# Side-chain replacements in a nanobody against a Fodinibius DUF4296 protein

The surface this nanobody covers is largely helical, with aliphatic side chains and an exposed tyrosine set among charged and polar groups. It belongs to a DUF4296 domain-containing protein from Fodinibius. All structures and binding effects described here were computed, and none was measured.

Target sequence: MKWLSLLIFLLLLSTSSCSENPSKPDQLIKEDKYIDLMVELQLVRSYGETNSLDSLTVDSLTDEIFQKYETTDSVFVQSHNYYQQFPEKQLSRIEKAIERLKMDQVSDTTKQDTTTN

Starting nanobody: QVQLQESGGGLVQAGGSLRLSCKASGININLAINTWYRQAPGKERELVALILPDGFTFTVDSVKGRFTISRDNVQNTVYLEMNNLKPEDTAVYYCNAQNYRDQANYWGQGTQVTVSS

Computed backbone of the complex, before any changes:
């Protein structure tokens, strides 16, 4: 992958960086917890859009999710911005989030009694 | 198919308690986002409490500390435990279940809760 040429085209910054790796934030959410957060936040956002919840209610819900994970919106945004700078790994994290939804929600309910191979 | 049936409403004096039940058929509630809404006369329907598939619970500020949402996966039933009831809690209470994968929404018929002063 040619990230360098893409960055030159999109971002216009290169030589002022001392590191080719992005700076890790001081309060990086660990990857496993970050993936769980992505799952819960997506569920709330999708539900709120579908059911027209007002923005204050969605904000309160979101704040309580961050509290459950002992973090904040600001720390989550910083962690997300860091993780997004590694596209292949970020794709893997998204795939894990989808897999966790499948395992928690659909794992064996429909397959346990079917023999229709 | 999917059917939600509320029960447990009624007349109660202020300071009293009720437990609402929402029995589901045709959907596994542990694979859904489950909510309670209420609608007082002349008012718009408002969210009261929500439970995510992973067990995360949320209640709105006006009932926080007094109402608790829960579910029993064996009985496929969602509950709303209401304590220290106030006249302003008087409303028709509705349960909702959303299959998060296809965003299909299902509603119960509602149960009346009346809190006398």
């Amino acid at each position: 992958m040619k990230w360098l040429s893409l960055l030159i085209f999109l971002l216009l910054l290169s030589t002022s960086s001392c590191s080719e790796n992005p700076s890790k934030p001081d309060q990086l959410i660990k990857e496993d917890k970050y993936i769980d957060l992505m799952v819960e936040l997506q569920l709330v956002r999708s539900y709120g859009e579908t059911n027209s919840l007002d923005s204050l209610t969605v904000d309160s819900l979101t704040d309580e999710i961050f509290q459950k994970y002992e973090t904040t919106d600001s720390v989550f945004v910083q962690s997300h911005n860091y993780y997004q700078q590694f596209p292949e790994k970020q794709l893997s994290r998204i795939e894990k989030a989808i897999e966790r939804l499948k395992m928690d929600q659909v794992s064996d309910t429909t397959k346990q009694d079917t023999t229709t191979n | 198919q999917v059917q939600l049936q509320e029960s447990g409403g009624g007349l109660v004096q202020a300071g009293g308690s009720l437990r609402l039940s929402c029995k589901a058929s045709g959907i596994n509630i542990n694979l859904a986002i489950n909510t309670w809404y209420r609608q007082a006369p002349g008012k718009e329907r408002e969210l009261v409490a929500l439970i995510l598939p992973d067990g995360f619970t949320f209640t709105v500020d006006s009932v926080k500390g007094r109402f608790t949402i829960s579910r029993d996966n064996v009985q496929n039933t969602v509950y709303l435990e209401m304590n220290n009831l106030k006249p302003e809690d008087t409303a028709v209470y509705y349960c909702n279940a959303q299959n998060y994968r296809d965003q299909a929404n299902y509603w119960g018929q509602g149960t009346q809760v009346t809190v006398s002063s």

Numbering is sequential along each chain and follows no antibody scheme. Each mutant was built from and compared with the parent, meaning the best design up to that point. Replacements were always made in the nanobody.

## Thr35Val and Leu52Thr

Thr35 in CDR1 packed against the target's Tyr47 and hydrogen-bonded to it, while Leu52 in CDR2 lay against target Glu40 and Val44. Predicted affinity fell sharply, and the mutant had no reliable binding mode. Valine lacks threonine's hydroxyl, and threonine offers less nonpolar surface than leucine, so either loss could have mattered.

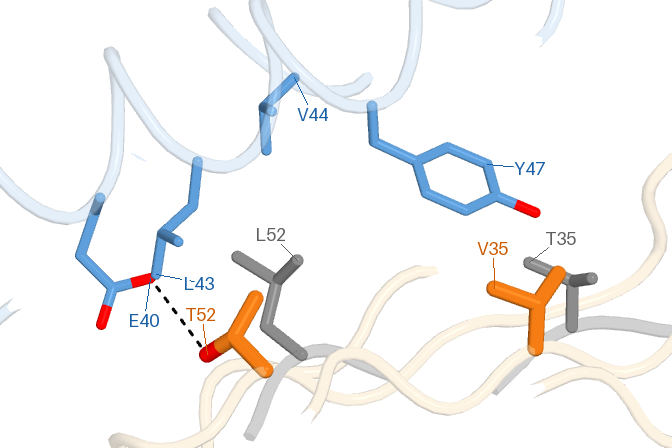
Leu52Thr and Thr35Val near target Glu40, Val44 and Tyr47, with old side chains gray, new ones orange and target residues blue. Only one of the repeated predictions is pictured each time, with dashes for its possible hydrogen bonds; a bond that most other predictions lack is treated as absent in the text.

## Leu31Phe and Phe56Tyr

Leu31 in CDR1 touched the target's Gln105, and Phe56 in CDR2 rested on target Glu64, Ile65 and Lys68. This mutant underperformed badly in silico and could not be placed with confidence. Both replacements added bulk, so crowding was a possible cause.

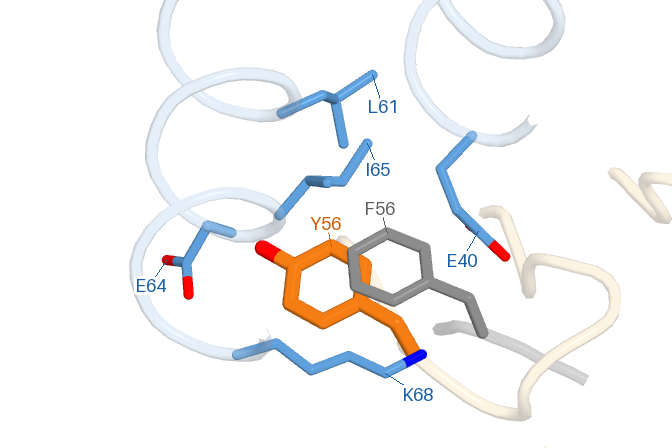
Phe56Tyr beside target Glu64, Ile65 and Lys68.

## Phe58Leu and Asn96Lys

Phe58 in CDR2 covered the target's Ser60, Leu61 and Glu64, and Asn96 in CDR3 hydrogen-bonded to target Tyr47. The mutant was far inferior by the score, with no dependable pose. Leucine may have covered the helix less well, or a long, charged lysine may have fitted poorly beside the tyrosine.

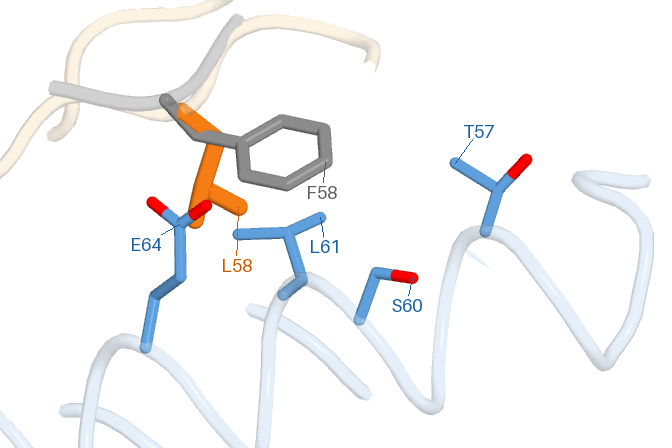
Phe58Leu, overlaid on the parent's pose, with target Ser60, Leu61 and Glu64.

## Leu50Phe and Gln98Leu

Leu50 in CDR2 and Gln98 in CDR3 both packed against the target's Tyr47, with Leu50 also reaching Leu61 and Gln98 reaching Thr50. The result was expected to be a much weaker binder. The nanobody docked differently, putting Phe50 against target Phe76 and His80, and Leu98 against Pro87, Gln90 and Leu91. The pair probably disturbed the fit around Tyr47.

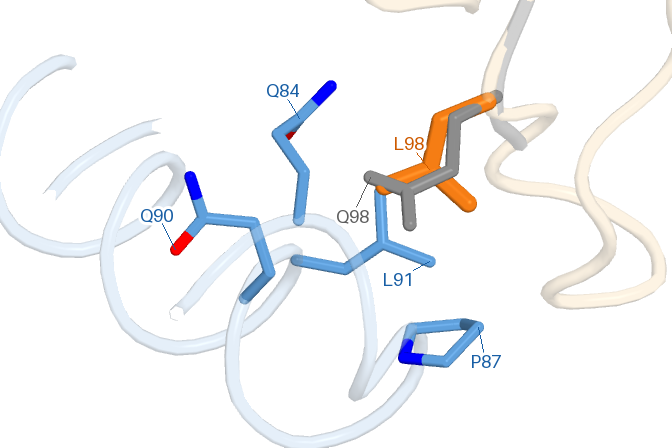
Gln98Leu, with the parent overlaid on the mutant's pose, near target Pro87, Gln90 and Leu91.

## Asp54Glu and Phe58Val

Asp54 in CDR2 formed a salt bridge with the target's Lys68 but also sat against the like-charged Glu40. Phe58 covered the patch around target Leu61. Predicted affinity decreased steeply, and the model settled on no convincing complex. Glutamate kept the negative charge while valine gave up a broad ring, but their effects could not be separated.

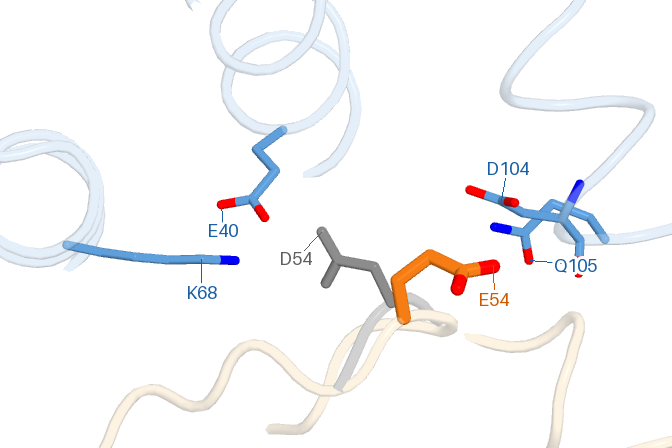
Asp54Glu, overlaid on the parent's pose, with target Glu40 and Lys68.

## Asn28His

Asn28 in CDR1 had no persistent contact with the target. Predicted affinity was essentially unchanged, and the parent was kept. His28 only grazed target Asp113, as might be expected of a peripheral position. Elsewhere, the nanobody's Phe56 picked up target Glu40, and Asp54 lost its salt bridge to Lys68.

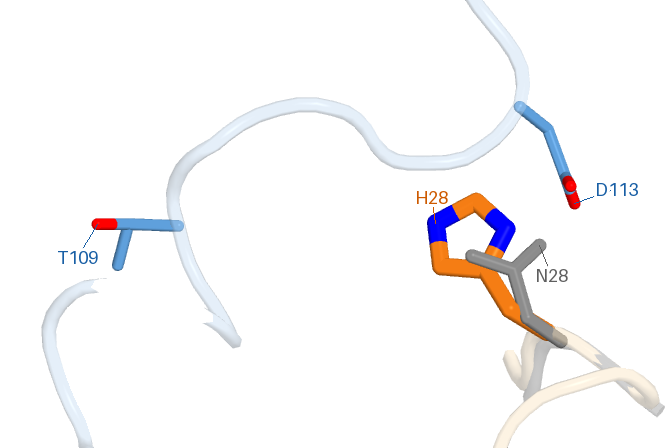
Asn28His near target Thr109 and Asp113.

## Gln103Lys

Gln103 in CDR3 hydrogen-bonded to the target's Ser46. The mutant was level with the parent by the score and was not adopted. Lysine made the same bond, suggesting that either long polar side chain could serve.

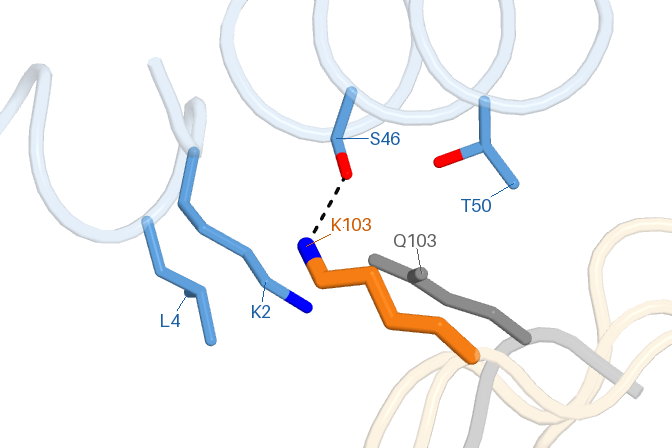
Gln103Lys beside target Ser46 and Thr50.

## Leu50Ser

Leu50 lay against both Tyr47 and Leu61 of the target. With this replacement alone, predicted affinity fell drastically and the pose became uncertain. Small, polar serine probably left a gap where leucine had filled a hydrophobic space.

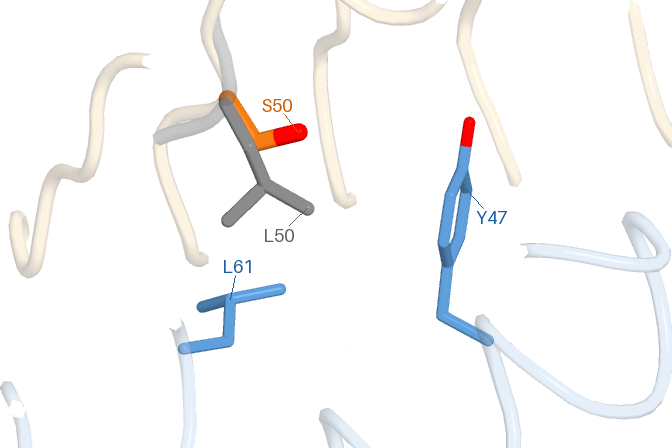
Leu50Ser, overlaid on the parent's pose, with target Tyr47 and Leu61.

## Phe56Leu and Tyr100Trp

Phe56 spanned the target's Glu64, Ile65 and Lys68. Tyr100 in CDR3 packed on target Leu43, Leu101 and Gln105 and hydrogen-bonded to the Leu101 backbone.

The mutant was markedly inferior by the score. Leu56 retained only Lys68, while Trp100 touched Leu43, Leu101 and Lys102 without the backbone bond. The nanobody's Thr35 and Asp54 also lost packing against target Tyr47 and Glu40, respectively, suggesting a generally looser fit.

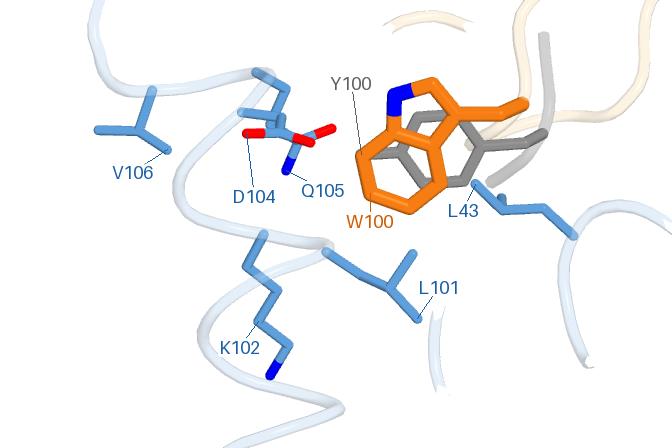
Tyr100Trp among target Leu43, Leu101, Lys102 and Gln105.

## Tyr100Thr and Asn105Asp

Tyr100 reached from the target's Leu43 to its Leu101 and Gln105, and Asn105 in CDR3 hydrogen-bonded to target Asn51. This mutant underperformed in silico. Thr100 touched only Leu43, Asp105 merely brushed Thr50 and Asn51, and the nanobody's Leu52 slipped off target Val44. Threonine was probably too short to span the site, and aspartate lacked the amide's hydrogen-bond donor.

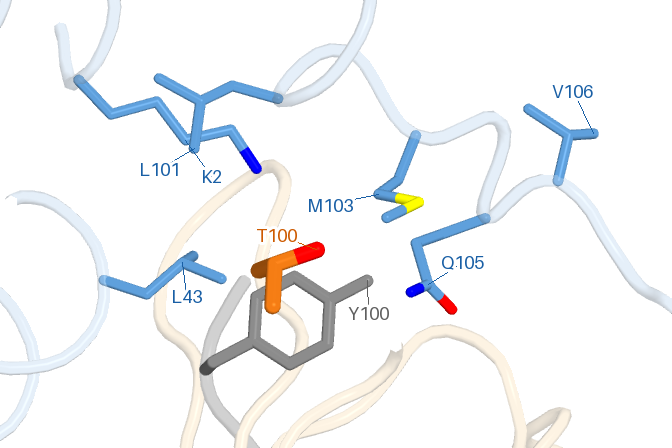
Tyr100Thr near target Leu43, Leu101 and Gln105.

## Phe58Asp and Gln98Leu

Phe58 sat over the target's Leu61 and Glu64, and Gln98 against its Tyr47 and Thr50. Predicted affinity decreased greatly, with no trustworthy docking. Aspartate would have put a negative charge beside a leucine and a glutamate, an unfavorable setting. However, Gln98Leu had also appeared in an earlier low-ranking mutant and may have contributed.

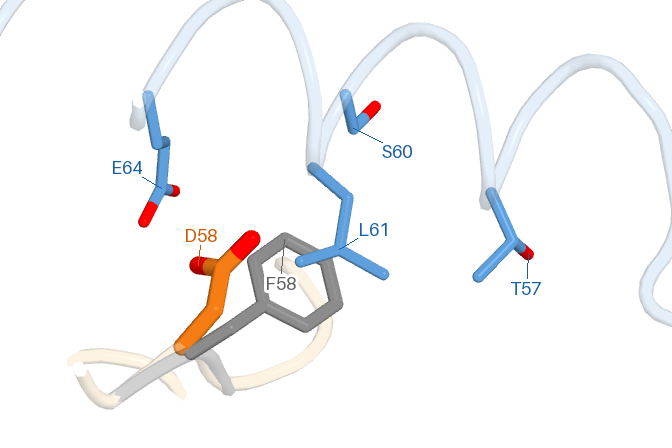
Phe58Asp, overlaid on the parent's pose, with target Ser60, Leu61 and Glu64.

## Ala32Lys

Ala32 in CDR1 made no lasting contact with the target. The mutant outperformed the parent in silico and took its place. Lys32 hydrogen-bonded to the backbone of target Asp104 and formed a salt bridge with Asp108. A long, positive side chain apparently suited this acidic stretch, which alanine could not reach.

Nearby, the nanobody's Asn28 gained a hydrogen bond and packing with target Ser107, and Leu31 met Met103. In exchange, Leu52 left target Val44, and Asn96 and Asn105 lost their bonds to Tyr47 and Asn51.

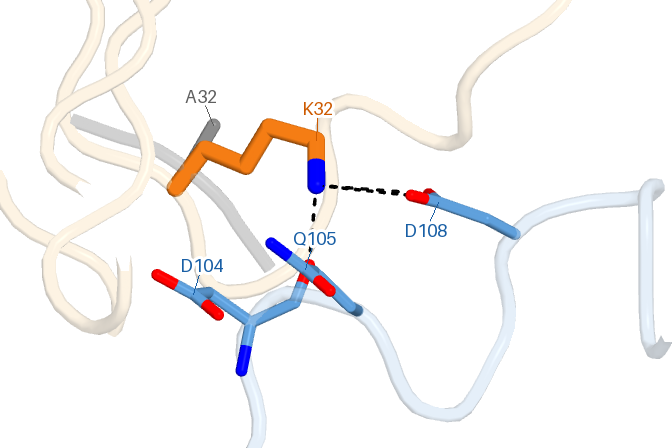
Ala32Lys, with the parent overlaid on the mutant's pose, near target Asp104 and Asp108.

## Asn28Leu and Gln103Lys

In the new parent, Asn28 hydrogen-bonded to the target's Ser107 and, through its backbone, to Asp108. Gln103 touched target Lys2 and hydrogen-bonded to Thr50. Predicted affinity held steady, so neither replacement was carried forward.

Leu28 still packed on Ser107, but Lys103 had no stable partner. The nanobody's Asn99 and Arg101 also lost contacts with target Gln105 and Lys102, respectively. These peripheral interactions seemed to count for little.

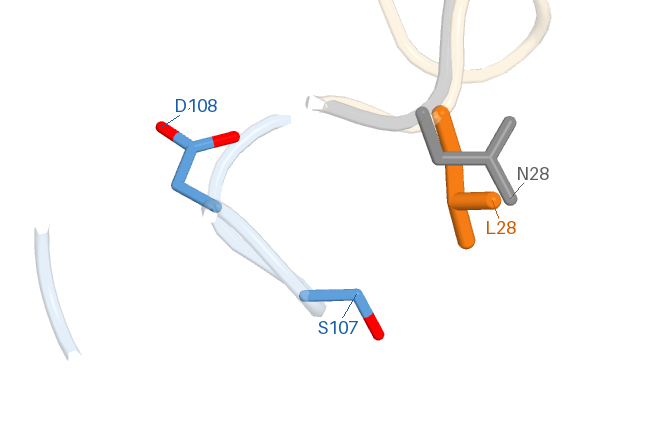
Asn28Leu beside target Ser107 and Asp108.

## Asp54Ser and Asn99Ser

Asp54 still lay between the target's attractive Lys68 and repulsive Glu40, while Asn99 in CDR3 packed against target Asp104 and Gln105. Predicted affinity rose, and this mutant became the parent.

Ser54 hydrogen-bonded to Glu40, and Ser99 to Asp104 and Gln105. The nanobody's Arg101 gained packing on Gln105 but lost its bond to the Lys102 backbone. Asn28 lost its bond to target Ser107, and Leu52 loosened from Glu40. Trading repulsion for a hydrogen bond plausibly offset the lost salt bridge, though neither serine was tested alone.

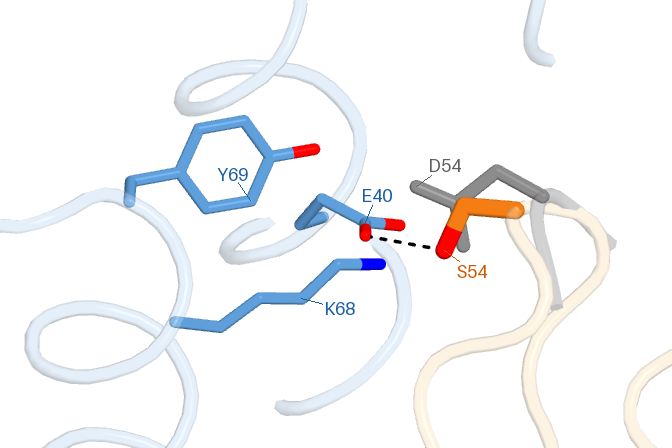
Asp54Ser near target Glu40 and Lys68.

## Pro53Gly and Ser99Asn

Pro53 in CDR2 rested on the target's Leu43, and Ser99 bonded to its Asp104 and Gln105. The mutant was expected to be a far weaker binder and lacked a well-defined pose. Earlier parents had docked with Asn99, so suspicion fell on glycine, which removes packing surface and makes a loop more flexible. That remained an inference from a double mutant.

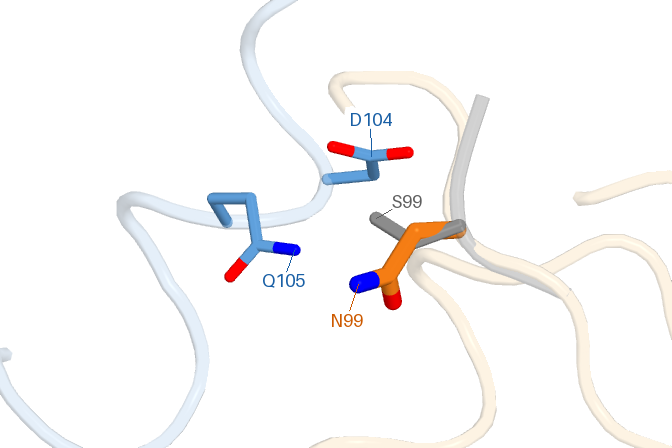
Ser99Asn, overlaid on the parent's pose, with target Asp104 and Gln105.

## Leu31Tyr and Leu52His

Leu31 now packed on the target's Met103 and Asp104, while Leu52 only skimmed its Glu40, Leu43, Val44 and Ile65. The mutant underperformed by a wide margin in silico, and no credible complex emerged. Rigid rings may have fitted poorly where leucines could adjust, but the responsible position was unclear.

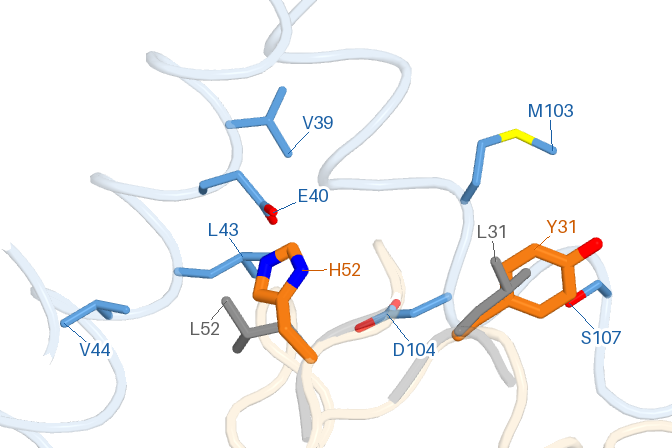
Leu52His and Leu31Tyr, overlaid on the parent's pose, near target Glu40, Val44, Met103 and Asp104.

## Ile33Val and Arg101Ser

Ile33 in CDR1 packed on the target's Leu43 and Tyr47. Arg101 in CDR3 lay along target Lys102 and Gln105, with its backbone bonded to Asp104. This mutant was superior by the score and was adopted as the parent.

Val33 preserved isoleucine's contacts. Ser101 kept the backbone bond and the Gln105 packing, and added a side-chain hydrogen bond to Asp104. The nanobody's Gln98 gained packing on target Thr50, while Ser99 lost its bond to Gln105. The new bond and the removal of a positive charge beside Lys102 may have helped, although valine could share the credit.

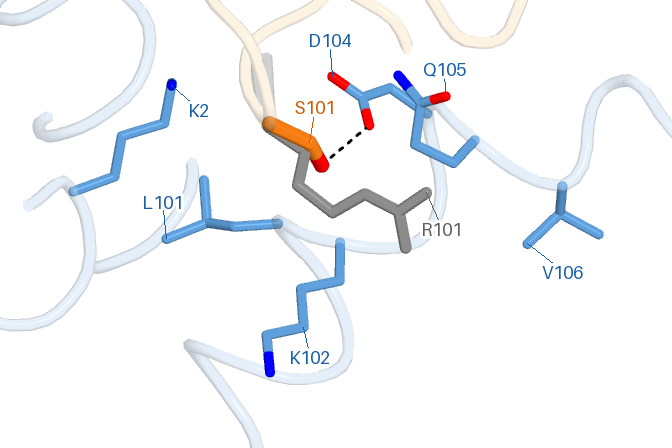
Arg101Ser near target Lys102, Asp104 and Gln105.

## Ser101Phe and Asp102Trp

Ser101 bonded to the target's Asp104 through both backbone and side chain, and neighboring Asp102 only lightly touched target Gln105. Predicted affinity decreased, and the parent stayed. Phe101 packed on Lys102 and Gln105, and Trp102 on Gln105, but the bonds from position 101 to Asp104 vanished. Aromatic packing appeared to be a poor substitute on this polar surface.

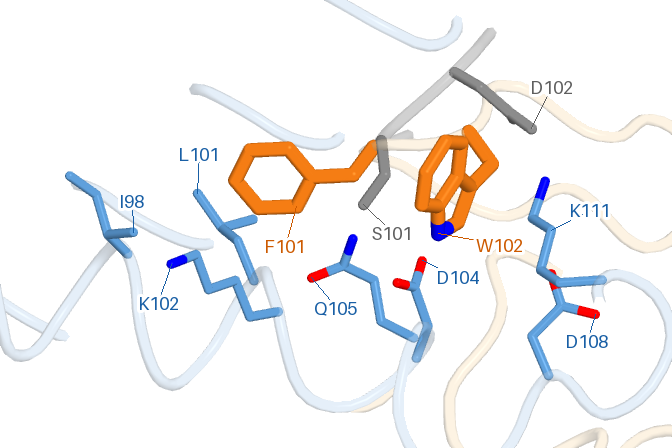
Ser101Phe and Asp102Trp near target Lys102, Asp104 and Gln105.

## The best design

The best design carried Ala32Lys, Ile33Val, Asp54Ser, Asn99Ser and Arg101Ser. Its predicted affinity was far above that of the starting nanobody, and its interface was modelled with confidence.

Final nanobody: QVQLQESGGGLVQAGGSLRLSCKASGININLKVNTWYRQAPGKERELVALILPSGFTFTVDSVKGRFTISRDNVQNTVYLEMNNLKPEDTAVYYCNAQSYSDQANYWGQGTQVTVSS

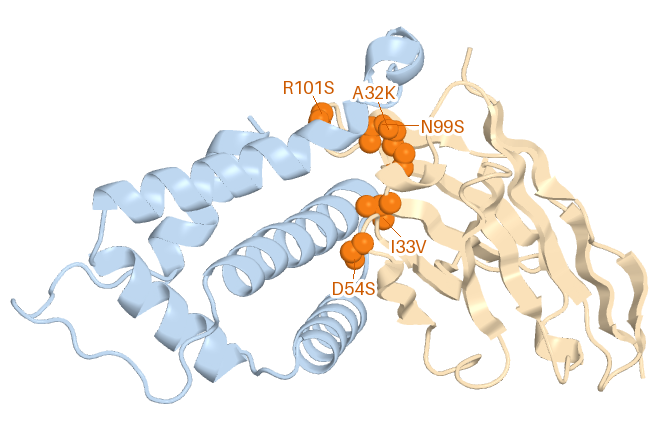
The whole final complex, with the target pale blue, the nanobody pale orange and side chains that differ from the start as orange spheres.

## What this target wants from a binder

The predictions favored a preserved core around the target's Leu43, Tyr47 and Leu61. Nanobody Val33, Leu50, Leu52 and Pro53 supplied compact nonpolar packing. Thr35, Tyr37 and Asn96 hydrogen-bonded to Tyr47, and Gln98 lay against it. Phe56 and Phe58 covered the target helix from Thr57 to Lys68, where framework Lys64 paired with target Glu64. Nanobody Tyr100 spanned target Gln42, Leu43 and Leu101.

Around that core, the models favored polar partners for the target's acidic residues: lysine at nanobody position 32 and serine at 101 for Asp104, and serine at 54 for Glu40. Only Ala32Lys showed its benefit in isolation. Its bond to the Asp104 backbone persisted in the final model, whereas its salt bridge did not. Nanobody positions 28 and 103 tolerated the replacements tried without gaining from them.

The predictions argued most directly against a small polar residue at nanobody position 50. On the less specific evidence of paired replacements, they also disfavored changing the aromatics at 56, 58 and 100, removing Pro53, and putting bulky rings at 31, 52, 101 or 102.